# Substitutions in a minibinder against an AraC-family regulator

The target is a bacterial transcriptional regulator of the AraC family, and the sequence used here may be just one domain of it. The site centers on a β-strand near its N-terminus, together with neighboring loops and helices.

Target sequence: MSVIESMVVDECVVNEPRVAIPRPEVHLVIGGGPSANRGLDIHVLGARRYVTRKTIRKGQWTVFARLQLGTAAAVLGMPASAVASHAVPVEDVWGAGEAQALYDQLATAASPDNAARILARVIAARRLTDCLLGDHSLLVREAAKKLPGANVCEVATHLGISERHLRRVFIETVGMSPKVLSRLMRFSRATDLARADRRTNWASIAAETGFYDQAHLIEEFRNFTGVTPDAFIHELSRSLGQRRPDPGMAPLSLATD

Starting minibinder, 63 residues: MTEEEIRRYPPSTRALIRRARRNGIDLTPAQVASFSLFLPVAQDNESRRIRFYLPIDGELVRI

None of these binders has been made or assayed, so every structure and outcome is a prediction. Each candidate adds substitutions to the baseline, the best design so far, and is compared with it. Substitutions always refer to the binder.

## The third helix and first strand

The first candidate, L37D/I50L, outperforms the starting design in silico. In the binder's third helix, Leu37 rests against target Ile21, whereas Asp37 forms salt bridges with target Arg23 and Arg66. Binder Ser34 gives up its hydrogen bond to the latter arginine. On the first strand, Leu50 touches target Asp10 just as the isoleucine does. Placing a carboxylate between positive side chains is the likelier source of the gain, although it is not tested alone. Both substitutions enter the baseline.

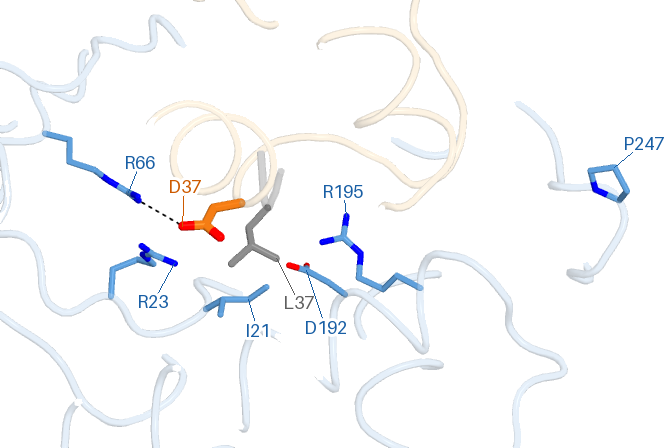
L37D near target Ile21, Arg23 and Arg66, with the old side chain in gray, the new one in orange and target residues in blue. Each close-up shows one of several predicted models, with close polar atoms joined by dashes; the discussion ignores those that don't recur across predictions.

With R49I/R51E, the design is far less likely to bind, by the model. Both positions lie on the binder's first strand, which pairs with the target's strand through backbone hydrogen bonds. Those bonds survive, and Ile49 keeps the contact with target Val13. Arg51, however, forms salt bridges with target Glu11 and Asp113, while Glu51 loses them and brings its negative charge close to that aspartate. The binder also moves, breaking the salt bridge from its Arg8 to target Glu208. Charge reversal beside an acidic patch probably explains much of the loss, and the baseline stays.

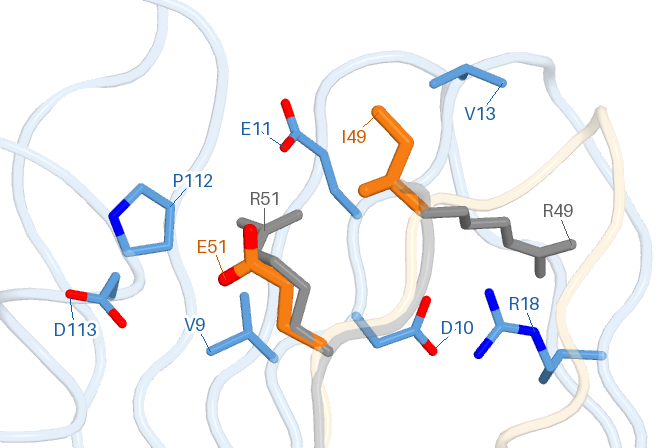
R49I/R51E with target Val9, Glu11, Val13 and Asp113.

## The loops and their surroundings

Y9F/N45Q performs about as well as the baseline in silico. Binder Tyr9, in a loop, only grazes target Asp192 and Ala196, and without the hydroxyl Phe9 settles against that aspartate. Neither Asn45 nor Gln45, in another binder loop, makes a lasting contact. These conservative changes appear to matter little and are not kept.

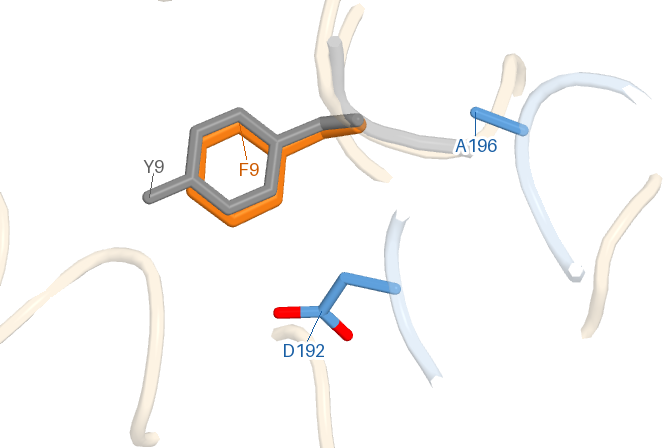
Y9F beside target Asp192 and Ala196.

The candidate A33S/E46D/L54V/I63L is expected to be a stronger binder. In the third helix, Ala33 scarcely reaches the target, but the hydroxyl of Ser33 hydrogen-bonds to target Arg23. Shortening strand residue Leu54 to valine removes its contact with target Ser6, and binder loop positions 46 and 63 stay clear of the target. The binder repositions, and its Gln31 gains a hydrogen bond to the backbone of target Glu5. The new polar contacts may help, but the credit cannot be divided. All four substitutions carry forward.

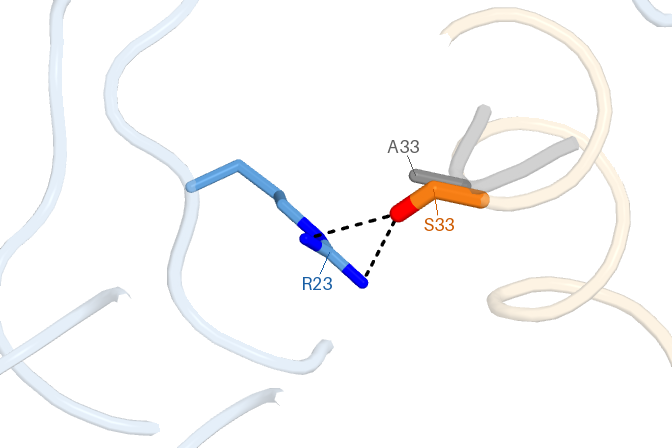
A33S next to target Arg23.

Q43G/R62Q is more likely to bind, by the model. Binder loop position 43 has no persistent contact as glutamine or glycine. On the second strand, Arg62 just brushes target Asp113, and Gln62 does not engage the target. Glycine might let the loop bend more easily, but the contacts do not explain the gain. The pair joins the baseline.

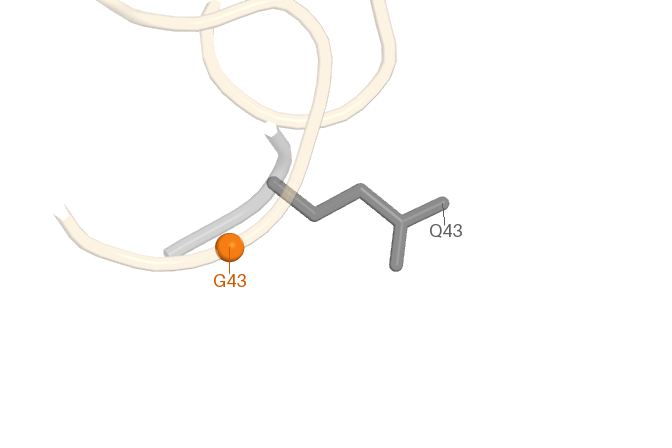
Q43G, with no target residue near enough to be drawn.

## Along the helix face and paired strands

S34W/L39D underperforms in silico. In the third helix, Ser34 hydrogen-bonds to target Ser6 and lies against target Arg66. Trp34 trades the hydrogen bond for a broad contact that takes in target Met7, Val8, His27 and Phe64. In the following loop, Asp39 keeps the backbone bond that Leu39 makes to target Arg195. Meanwhile binder Thr28 and Ala30 lose hold of target Glu5, and binder Asp37 ends up near the like charge of target Asp192. The bulky indole may gain its contacts by unseating the helix. The baseline is retained.

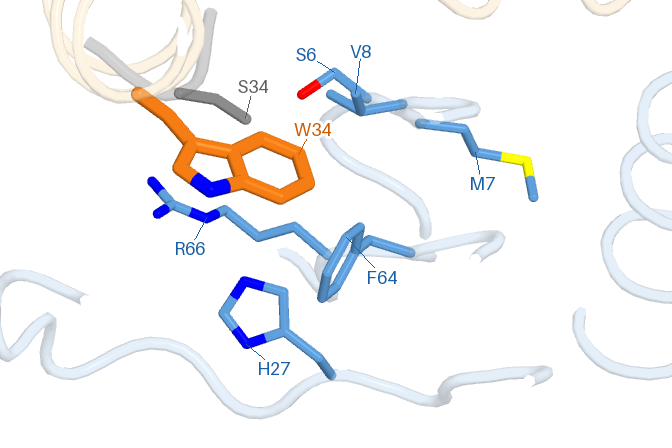
S34W among target Ser6, Met7, Val8, His27, Phe64 and Arg66.

For S47N/R49E, the model finds binding about as likely as before. Asn47, in the loop before the first strand, preserves serine's backbone bonds to target Val13 and Val14 and adds a hydrogen bond to target Glu16. Glu49 keeps its strand pairing but replaces arginine's salt bridge to target Glu11 with a like-charge approach. The effects may cancel, or both may be small. Neither substitution is adopted.

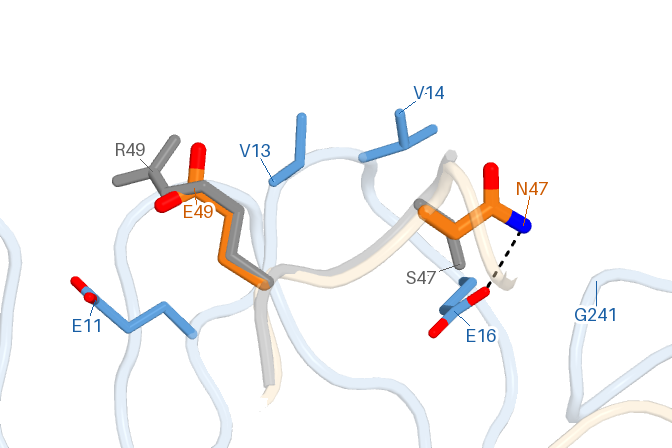
S47N/R49E alongside target Glu11, Val13, Val14 and Glu16.

A weaker binder is expected from Y9L/F38H/A42P/F52V. Binder Phe38, on the third helix, covers target Val8 and Phe64; His38 reaches the same hydrophobic patch with a smaller, more polar ring. On the strand, Phe52 also leans on that valine, which Val52 hardly reaches. Pro42, lacking an amide hydrogen, loses the backbone bond from binder Ala42 to target Gln242, while Leu9 is as marginal as the tyrosine. The binder's contacts with target Glu5 disappear too. Poorer hydrophobic cover and lost hydrogen bonds could each contribute, and the set is dropped.

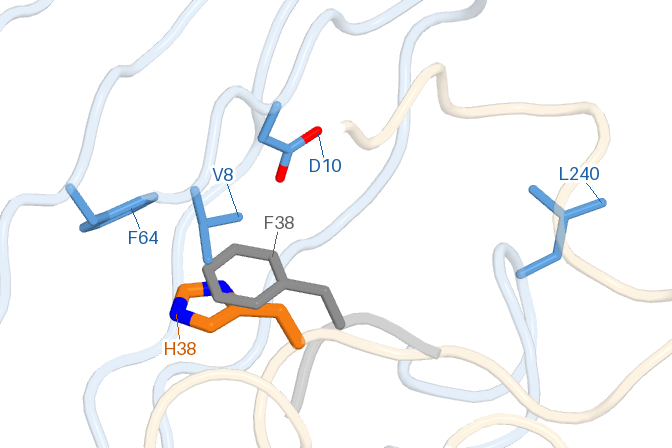
F38H facing target Val8 and Phe64.

R48Q/R51Q/Y53F/P55S, all on the first strand, is less likely to bind, by the model. Gln48 reduces arginine's salt bridge with target Asp10 to a hydrogen bond, and Gln51 forfeits the salt bridges to target Glu11 and Asp113. Phe53 still lies against target Met7 but lacks the hydroxyl with which Tyr53 bonds to target Asp113. Ser55 loosens proline's contact with target Ser2. The strand pairing holds, which suggests that the side chains facing the acidic residues matter in their own right. The baseline stands.

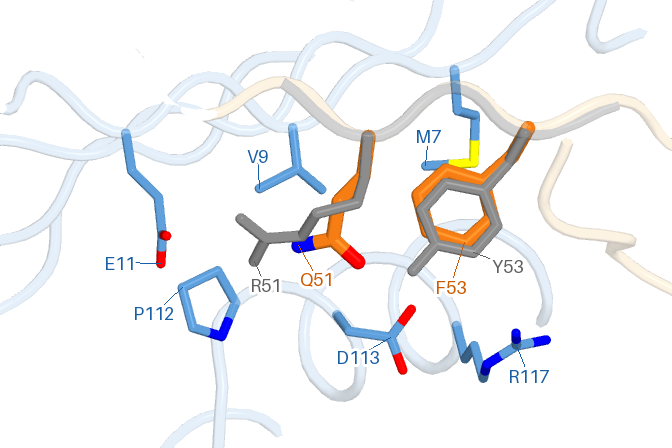
R51Q/Y53F with target Met7, Val9, Glu11 and Asp113.

In silico, A30R/R48Y/R49H/P55I underperforms the baseline. On the third helix, Arg30 turns alanine's simple contact with target Glu5 into salt bridges with it and target Glu25. On the strand, Ile55 reaches target Ile4 as well as Ser2. But Tyr48 makes no stable contact and His49 keeps only its backbone pairing and a contact with target Val13, so the salt bridges to target Asp10 and Glu11 are gone. The additions apparently fail to offset the losses, and nothing is kept.

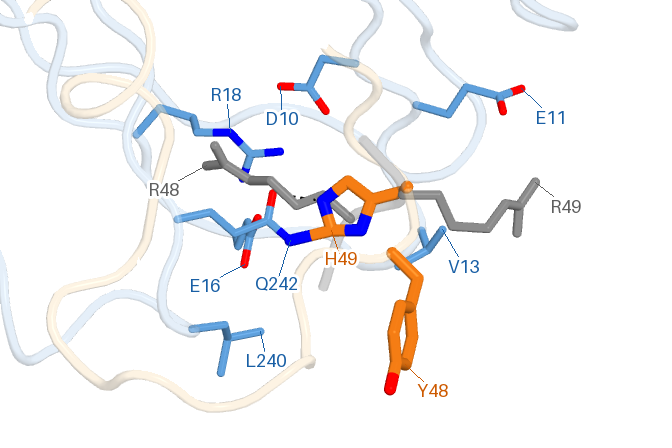
R48Y/R49H near target Asp10, Glu11, Val13 and Arg18.

## Around the target's charged patches

D37S/Y53D is expected to be a much weaker binder. Ser37 touches target Ile21 but cannot replace the salt bridges from binder Asp37 to target Arg23 and Arg66. Asp53 keeps the backbone pairing with target Met7, yet loses tyrosine's side-chain contact with it and the hydrogen bond to target Asp113. Both helix and strand seem to lose an anchor, in unknown proportions. The baseline is unchanged.

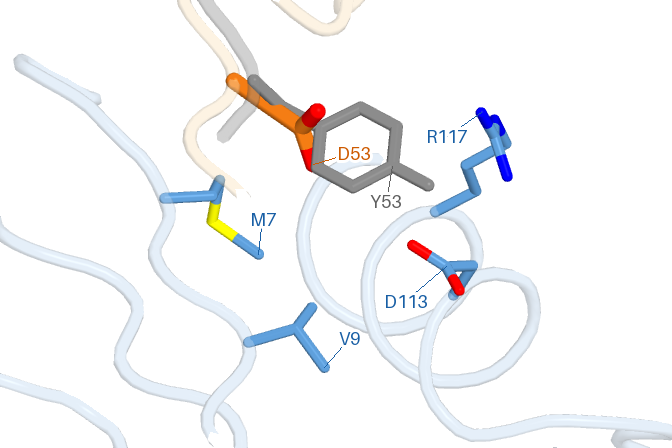
Y53D near target Met7, Val9, Asp113 and Arg117.

By the model, S34E/S36E is far less likely to bind. Glu34 retains serine's hydrogen bond to target Ser6 and gains a salt bridge to target Arg66, but sits close to target Glu5 and Glu25. Glu36 approaches target Asp192, and the backbone bonds from binder positions 36 and 39 to target Arg195 vanish. Repulsion and added bulk probably outweigh the new salt bridge: an acid suits this helix only where the surrounding charges allow it. Both serines stay.

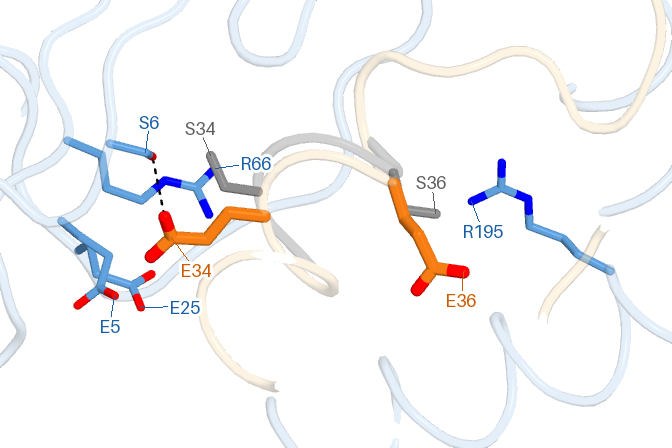
S34E/S36E among target Glu5, Ser6, Glu25, Arg66 and Arg195.

R8H/L39I/R48L/R49K falls short of the baseline in silico. On the first helix, His8 touches target Leu193 in place of arginine's salt bridge to target Glu208. Leu48 abandons the salt bridge to target Asp10. Lys49 remains positive but pairs with target Glu16 instead of Glu11, near the like charge of target Arg18. Ile39 preserves the backbone bond to target Arg195. Lost charge pairing is a plausible cause, and the candidate is set aside.

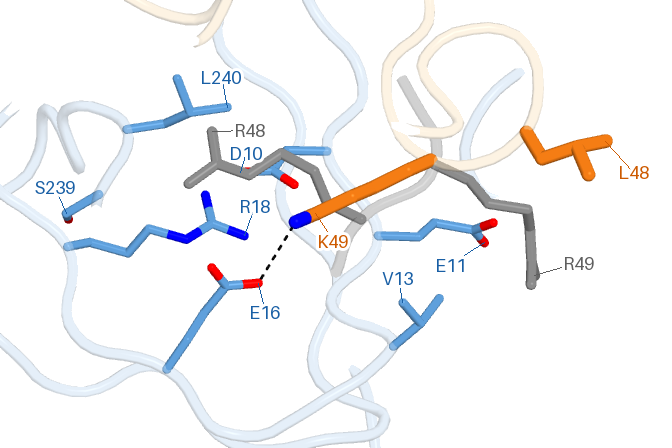
R48L/R49K with target Asp10, Glu11, Glu16 and Arg18.

A much weaker binder is expected with L39H/Y53E. His39 also maintains the backbone bond to target Arg195. Glu53 gains a salt bridge to target Arg117, but gives up the ring's contact with target Met7 and puts a negative charge beside target Asp113, tyrosine's hydrogen-bond partner. Binder Phe35 comes away from target Ser6 and Val8, and binder Leu60 loses its nonpolar contact with target Arg117. As with aspartate, an acid seems a poor replacement for Tyr53. The baseline remains.

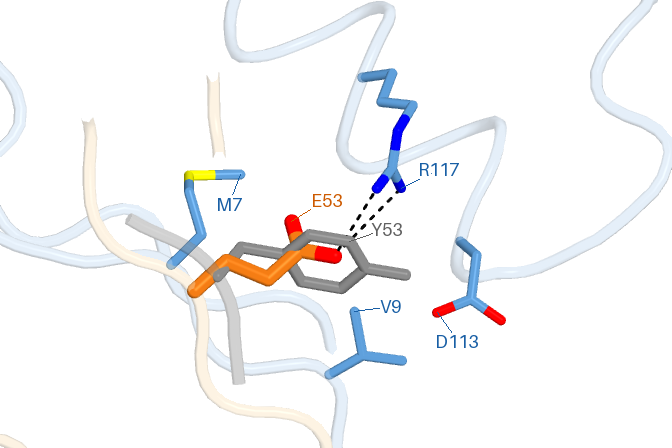
Y53E near target Met7, Val9, Asp113 and Arg117.

F38L/S47Y/Y53E/L60W underperforms by a wide margin in silico. The model cannot place this binder reliably, so its new contacts are unknown. The substitutions remove the rings of binder Phe38 and Tyr53, enlarge loop residue Ser47, and put tryptophan where second-strand Leu60 fits against target Met7, Arg117 and Ala120. Any of these could contribute, and none is kept.

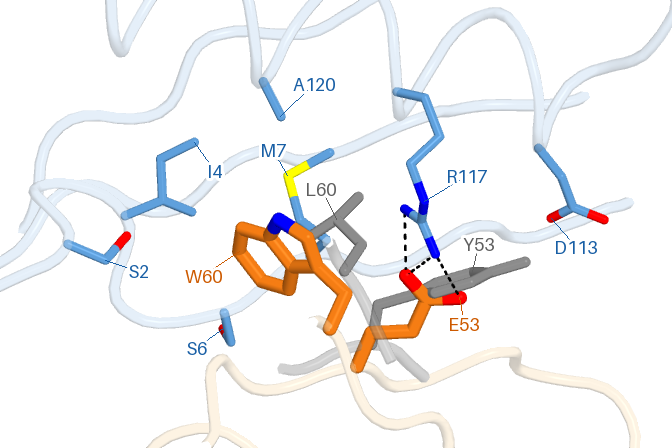
Y53E/L60W with target Met7, Asp113, Arg117 and Ala120.

## The whole interface

The best design overall is the baseline reached with Q43G/R62Q, which carries A33S/L37D/Q43G/E46D/I50L/L54V/R62Q/I63L. It far outperforms the starting design in silico, and its interface is predicted with confidence.

Final sequence: MTEEEIRRYPPSTRALIRRARRNGIDLTPAQVSSFSDFLPVAGDNDSRRLRFYVPIDGELVQL

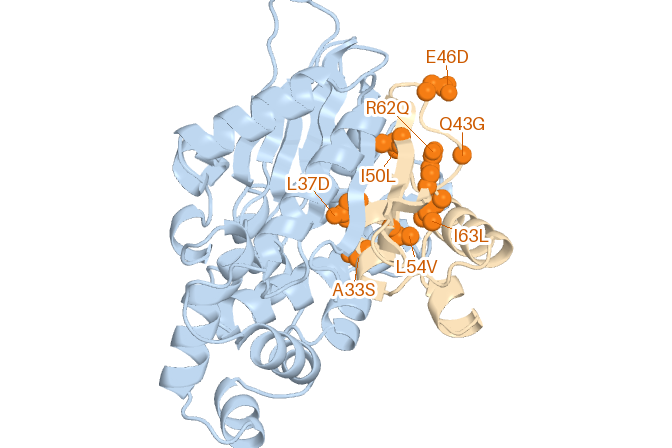
The final complex, with the target in pale blue, the binder in pale orange and side chains that differ from the start as orange spheres.

Because substitutions come in groups, the preferences at single positions are inferences. The predictions favor a binder strand paired along target Met7, Val9 and Glu11, with side chains that complement the nearby acids: Arg51 for target Glu11 and Asp113, Tyr53 for target Met7 and Asp113, and probably Arg48 for target Asp10. Binder position 49 looks more tolerant. The favored design also keeps Phe35, Phe38 and Phe52 over target Val8, Leu60 against target Met7 and Ala120, and Arg8 paired with target Glu208.

On the third helix, the predictions favor Asp37 between target Arg23 and Arg66, and small polar serines at positions 33, 34 and 36. They disfavor acids at binder positions 51 and 53, bulk at 34, glutamates at 34 and 36 together, and thinner hydrophobic cover of target Val8. A new salt bridge or a larger contact is not expected to help when it brings like charges together or displaces the contacts around it.